# A nanobody against a HigA family antidote protein

A helical protein surface that mixes exposed aromatic rings with acidic side chains poses two chemical problems at once. A binder must cover the nonpolar patches closely enough to exclude water, while leaving each nearby carboxylate either solvated or paired with a polar partner. The site studied here, on the HigA family addiction module antidote protein from Acidaminococcus, was of this kind. The structures and every statement about binding below came from computation, not from experiment.

Target sequence: MSNTIVYEDGTAFHPGSYLEDLLDDWQMTPAQFAHKLGKPLETVDQLLAGEIPVDLELASKLEEATEISAAAWLNLQFMFDEKVEAHKK

Starting nanobody (VHH) sequence: EVQLLESGGGEVQPGGSLRLSCAASGFTFEDPAMSWYRQAPGKQREWVSVIGVFGRTEYAESVKGRFTISRDNAKNTLYLQMSSLRAEDTAVYYCAKFAADGRRFPEYWGQGTLVTVKP

Predicted structure:
Amino acid sequence: MSNTIVYEDGTAFHPGSYLEDLLDDWQMTPAQFAHKLGKPLETVDQLLAGEIPVDLELASKLEEATEISAAAWLNLQFMFDEKVEAHKK
Amino acid sequence: EVQLLESGGGEVQPGGSLRLSCAASGFTFEDPAMSWYRQAPGKQREWVSVIGVFGRTEYAESVKGRFTISRDNAKNTLYLQMSSLRAEDTAVYYCAKFAADGRRFPEYWGQGTLVTVKP
Repeated sequence: MSNTIVYEDGTAFHPGSYLEDLLDDWQMTPAQFAHKLGKPLETVDQLLAGEIPVDLELASKLEEATEISAAAWLNLQFMFDEKVEAHKK
Repeated sequence: EVQLLESGGGEVQPGGSLRLSCAASGFTFEDPAMSWYRQAPGKQREWVSVIGVFGRTEYAESVKGRFTISRDNAKNTLYLQMSSLRAEDTAVYYCAKFAADGRRFPEYWGQGTLVTVKP
């Protein structure tokens, strides 16, 4: 369960951490979101845990379910990957 | 307020080169990644390239090796150097910025600049 990695100079937030915040705001369970997303609950659980990346297909589904564009979701994944890579020392 | 203004588009022959610019204001370039997208007539807007705050770049497969994204933080300007241009590169090119933190997901897009590669 690590959709967030804390470094001395900042924190890397996996797109799943943003989804977690959205679901909290909406008071929606992962199971309810999985139905809305059109994906298995396991996929939503993995995304929330930061265990799978957001690729183009998943970003498209997230756009349909959240009204946040696929481009925004892909950008979040890119930023997470960049910060993780920058801290590999 | 965030503003993005693209420039540098125009007509070019196949095999030619153009350099697009995106002047940015209302935020610092030490903020999150910036991207180029394009939209050809009758097609969906498609991702072209992204550059991160730490300098990591990624490219769509269709432009890899031909396009180079860069940024100049002192000038708050994003660039796309395009070379070996083909007819299929004809599109309106947009620069874009997305929010980096919090629960708000504002998207900022420029007005676009037209690139036409003559057949």

Residues are numbered sequentially along each chain, without an antibody numbering scheme. In the starting model, binder A33 of the CDR1 loop and V50, R56 and E58 of CDR2 surrounded target F78, while binder residues 53 to 56 made backbone hydrogen bonds to target E82. CDR3 extended over target Y18, D21 and D25 and several residues from I68 to L76. Each mutant was made from the current lead, initially the starting design, and compared with it.

1. D101L replaced a CDR3 aspartate that had no lasting contact with the target. The result was a large predicted loss of binding, and the mutant could not be placed reliably on the target. No direct contact explained this, although the aspartate may have supported a turn in the loop, as aspartates often do. The starting design remained the lead.

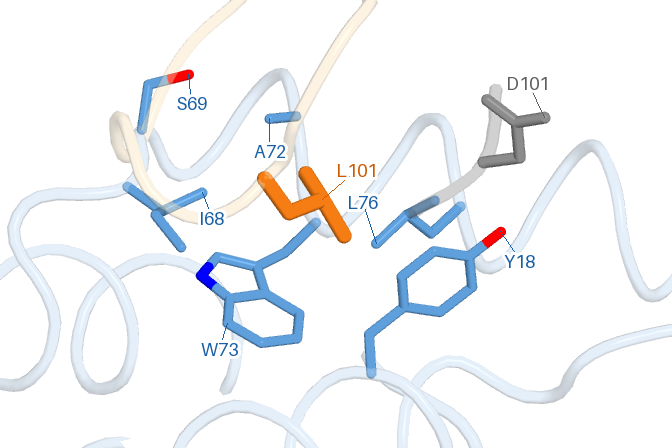
D101L is overlaid on the earlier pose, with the old side chain in gray, the new one in orange, and target residues including Y18, I68 and L76 in blue. Throughout, dashed lines are the polar contacts of just the one model drawn; the description keeps to bonds found in a majority of the models.

2. V50I+V53Q changed two CDR2 valines, of which V50 rested against target F78 and V53 made a backbone hydrogen bond to target E82. Predicted binding improved, and this mutant became the current lead. I50 and Q53 kept the same partners. The extra carbon of isoleucine may have filled space beside the ring, or glutamine may have suited the polar surroundings better, but neither mutation was tested alone.

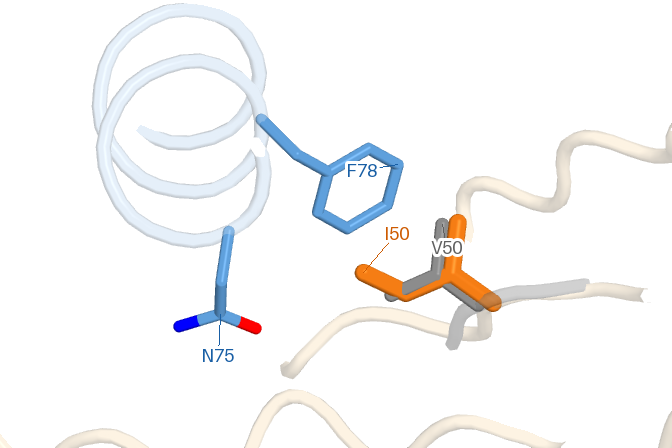
Binder V50I is shown with target N75 and F78.

3. S35G removed the side chain of a CDR1 serine that only grazed target N75. The mutation was computed to be strongly unfavorable. G35 had no persistent contact, and although binder I50 now reached target N75, binder F98 lost its packing against target A71 and A72. The serine probably helped to position its neighbors, a role that flexible glycine could not fill.

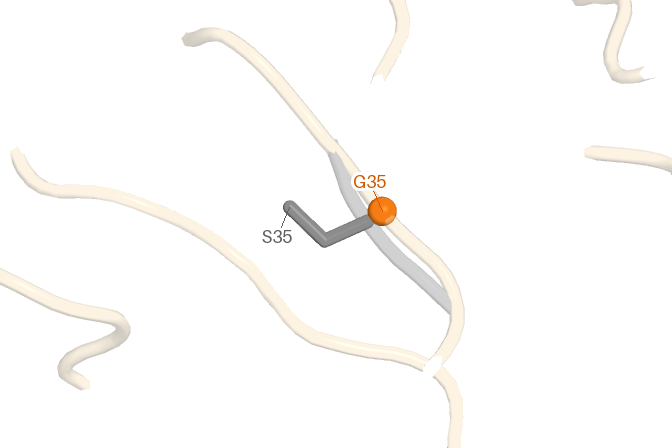
Binder S35G is shown with the old binder superimposed on the new pose and no target residue near enough to draw.

4. I50P put proline in place of the isoleucine lying against target F78. Predicted binding fell sharply, and no dependable model of the complex emerged. Proline lacks an amide hydrogen and restricts the backbone, so it plausibly distorted the strand leading into the CDR2 loop. I50 was retained.

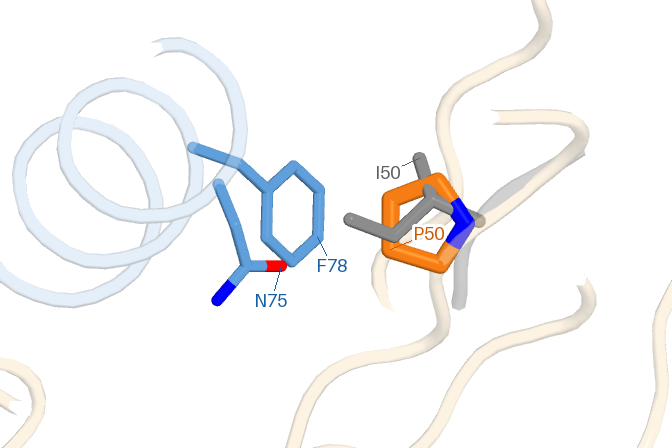
Binder I50P appears beside target N75 and F78.

5. F98Y+G102V altered two CDR3 residues: F98, which packed against target A71, A72 and N75, and G102, which brushed target Y18. The pair gave a predicted loss and was set aside. Y98 gained a hydrogen bond to target N75 but lost A71, while binder V102 packed against target Y18 and binder I50 reached N75. The cost of burying a hydroxyl or constraining a glycine turn may have outweighed these new contacts, though the two effects could not be separated.

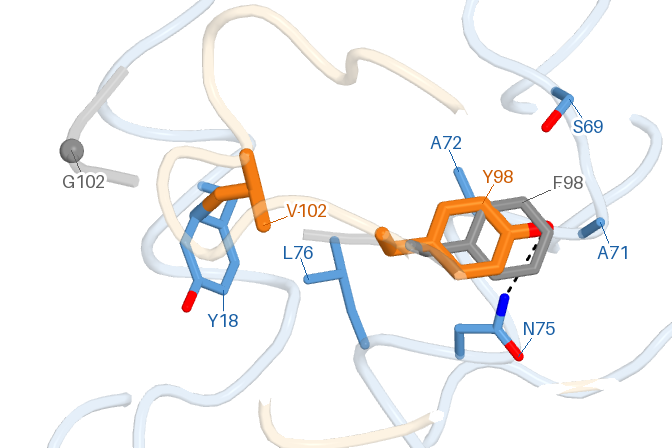
Binder F98Y+G102V is shown with target residues including Y18, A71, A72 and N75.

6. A100V enlarged a CDR3 alanine that, in the current lead, lay against target Y18. A large predicted gain followed, and the mutant became the lead, carrying V50I+V53Q+A100V. V100 had the same partner as the alanine. Its two additional carbons probably covered the tyrosine ring more fully, and its branched side chain may also have steadied the loop.

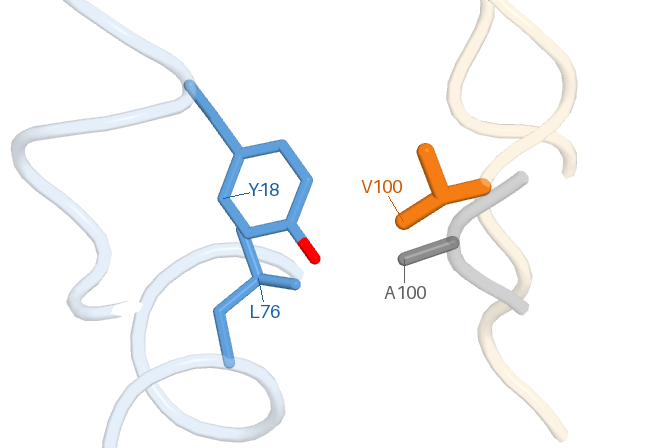
Binder A100V is drawn with target Y18 and L76.

7. F54H exchanged the ring of a CDR2 phenylalanine that packed against target E82, K83 and A86 and made a backbone hydrogen bond to E82. Predicted binding was greatly reduced. H54 kept both interactions with E82 but lost K83 and A86, and a new salt bridge from binder R56 to target E85 did not compensate. The smaller, more polar ring was probably a poor match for the alanine methyl group and the hydrocarbon stem of the lysine.

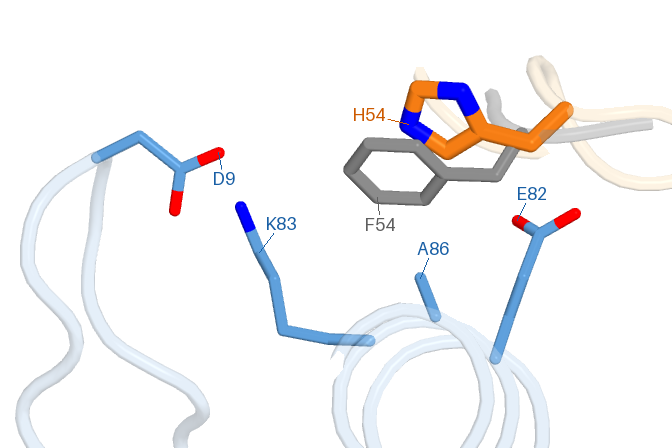
Binder F54H is shown among target D9, E82, K83 and A86.

8. R103Y replaced the CDR3 arginine that lay against target D25 and formed a salt bridge with it. This brought a large predicted loss, with no trustworthy binding orientation. Neutral tyrosine could not reproduce the charge pair, which suggested that this acidic part of the site favored a long, positively charged side chain. The lead kept R103.

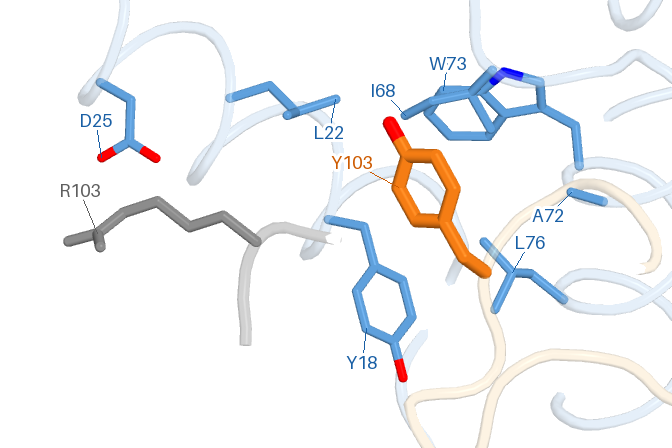
Binder R103Y is overlaid on the earlier pose, with target residues including Y18, L22 and D25.

9. F54G removed the phenyl side chain that covered target E82, K83 and A86. The mutation was computed to be unfavorable, though less so than F54H. G54 preserved the backbone hydrogen bond to E82 and none of the packing. Both results pointed to the value of the nonpolar ring. The contacts did not explain why glycine fared better than histidine, but it may have avoided the cost of partly burying a polar group.

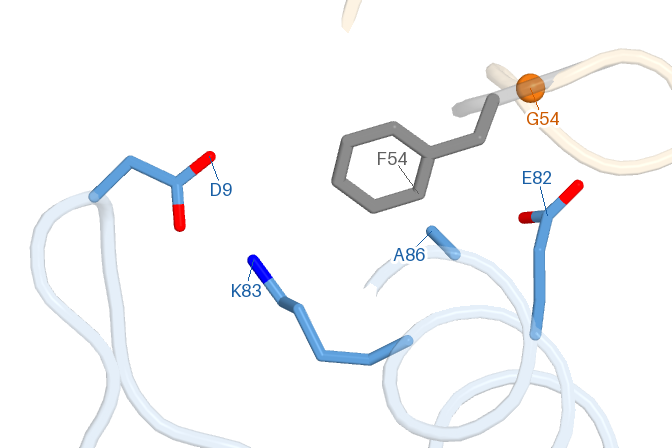
Binder F54G is drawn with target D9, E82, K83 and A86.

10. S35L+I50L introduced leucines at the serine bordering target N75 and the isoleucine touching target F78. Predicted binding dropped steeply, and the geometry of the complex was left uncertain. Leucine may have been too bulky at position 35, or its different branching may have fitted poorly at position 50. The double mutant could not distinguish these causes, and neither mutation was kept.

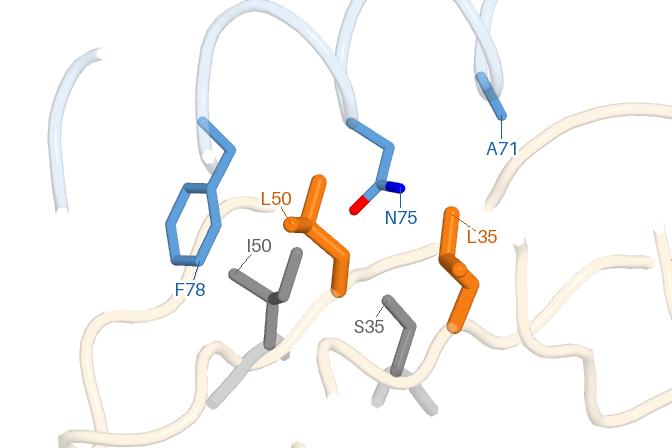
Binder S35L+I50L appears with target A71, N75 and F78.

11. F54D+V100Y changed the phenylalanine spanning target E82, K83 and A86, together with the valine on target Y18. The combination was computed to be highly unfavorable and yielded no reliable complex. Aspartate would have removed the ring and set a negative charge near target E82, while tyrosine may have overfilled the space that suited valine. Either could have been responsible.

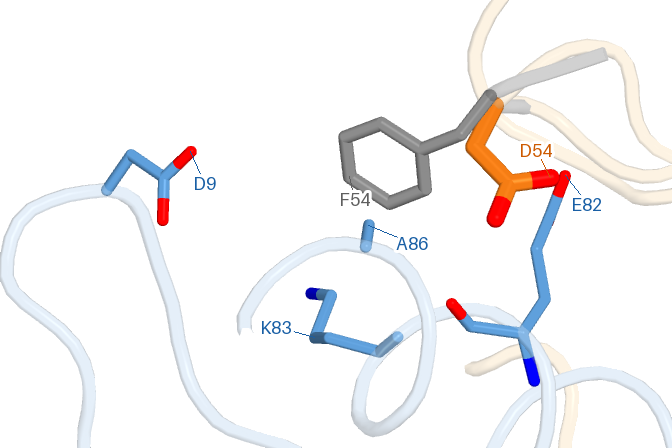
Binder F54D is overlaid on the earlier pose beside target D9, E82, K83 and A86.

12. I50F substituted an aromatic ring for the isoleucine against target F78. The predicted loss was large. The binder shifted on the target, leaving F50 without a stable partner. Binder A33 and R56 both lost target F78, and binder F54 lost target K83. The space around F78 apparently accommodated valine or isoleucine at this position but was too tight for a second ring.

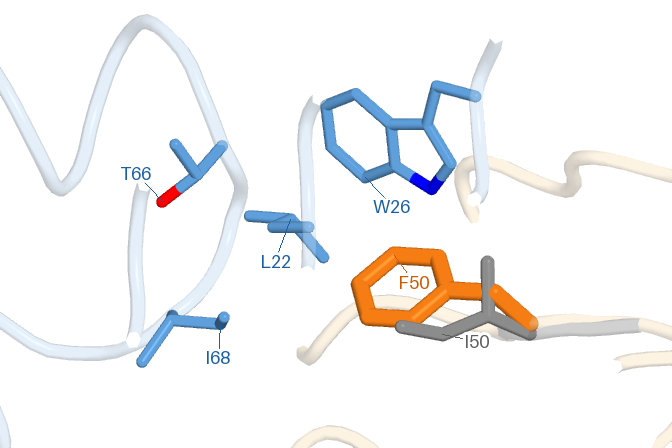
Binder I50F is shown with target L22, W26, T66 and I68, the old binder being superimposed on the new pose.

13. I51V shortened a CDR2 isoleucine that had only marginal contact with target F78. Predicted binding was essentially unchanged, and the current lead stood. V51 remained at the fringe of F78, and a salt bridge appeared between binder R56 and target E85. Side chains alternate in direction along a strand, so residue 51 probably faced the nanobody's interior, where one carbon fewer was tolerated.

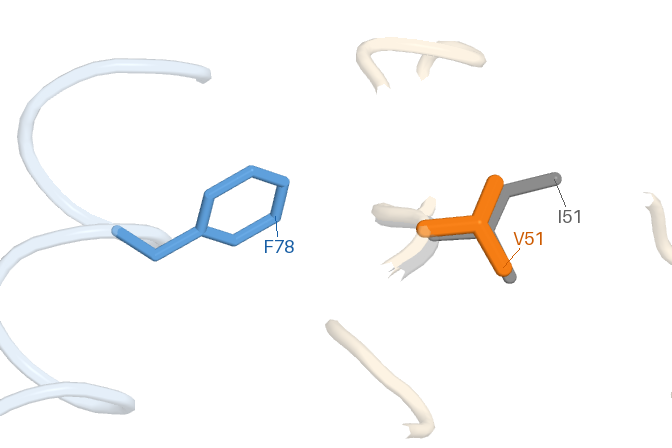
Binder I51V is drawn next to target F78.

14. G52H+R103Y replaced a CDR2 glycine that lightly touched target F78 and E82, along with the arginine paired with target D25. Predicted binding was much reduced, and no bound arrangement could be assigned with confidence. R103Y alone had already caused a large predicted loss. Histidine might also have crowded the interface at position 52, but this mutant gave no separate evidence of that.

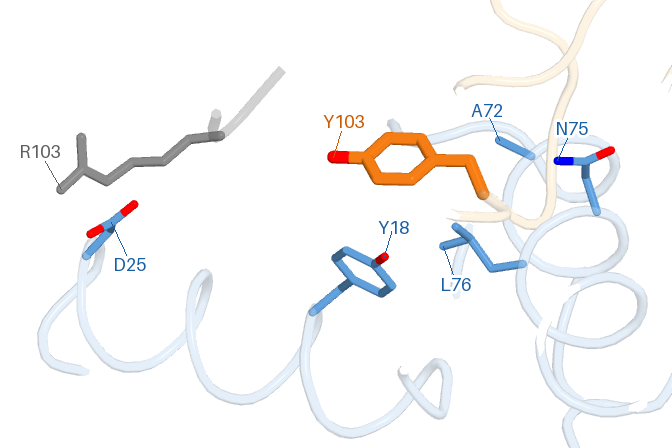
Binder R103Y is overlaid on the earlier pose with target Y18, D25, A72, N75 and L76.

15. Q53N+E58K shortened the glutamine whose backbone bonded to target E82 and reversed the charge of the glutamate resting on target F78. The outcome was a predicted loss, so the lead kept Q53 and E58. N53 retained the hydrogen bond and K58 still lay against F78, leaving the result unexplained by contacts. A change in loop conformational preference or in local electrostatics was possible.

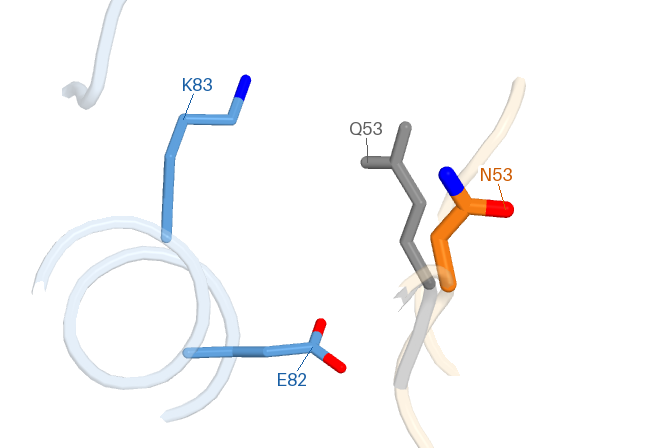
Binder Q53N is shown with target E82 and K83.

16. P32E placed glutamate at a CDR1 proline that made no sustained contact with the target. The mutation was computed to be favorable and was carried into the lead. E32 had no regular target partner either, so the effect was presumably indirect. Releasing the proline's backbone constraint may have helped the adjacent binder A33 settle against target F78.

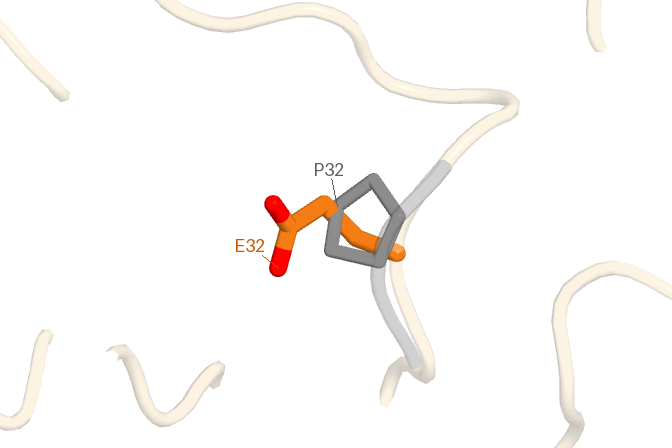
Binder P32E is shown with no target residue close enough to draw.

The best design of the series carried P32E+V50I+V53Q+A100V. Its predicted binding was greatly improved over the start, and its interface was modelled with confidence.

Final nanobody sequence: EVQLLESGGGEVQPGGSLRLSCAASGFTFEDEAMSWYRQAPGKQREWVSIIGQFGRTEYAESVKGRFTISRDNAKNTLYLQMSSLRAEDTAVYYCAKFAVDGRRFPEYWGQGTLVTVKP

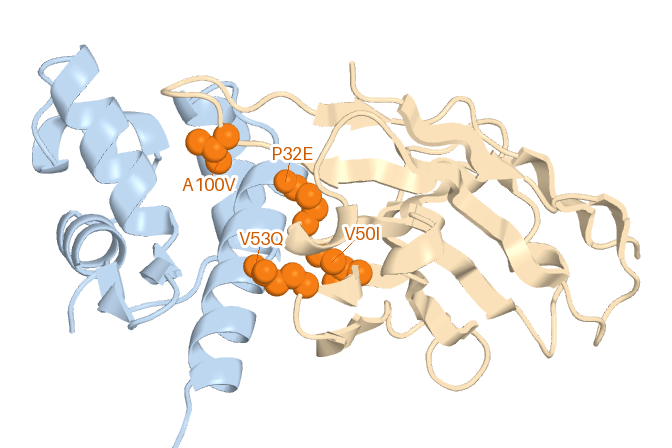
The whole final complex is shown with the target in pale blue, the binder in pale orange, and the side chains that differ from the start as orange spheres.

Taken together, the predictions favored branched aliphatic side chains of moderate size against the target's exposed rings. Valine at binder position 100, on target Y18, gave the clearest predicted gain from a single mutation. Isoleucine at position 50 shared target F78 with binder A33, R56 and E58. Phenylalanine was preferred at position 54, over target E82, K83 and A86. Binder F98 covered target A71, A72 and N75, and the unvaried binder residues Y37 (on A71) and F105 (on Y18, I68 and L76) completed the nonpolar surface.

The favored design also gave the target's polar groups partners. The backbone of binder residues 53 to 56 bonded to target E82, binder R103 paired with target D21 and D25, binder R56 paired with target E85, and binder E107 bonded to target S69. Away from the main contacts, the predictions favored glutamate at binder position 32 and the retention of S35 and D101. They argued against proline or phenylalanine at position 50, a polar or absent side chain at position 54, and an uncharged ring in place of R103.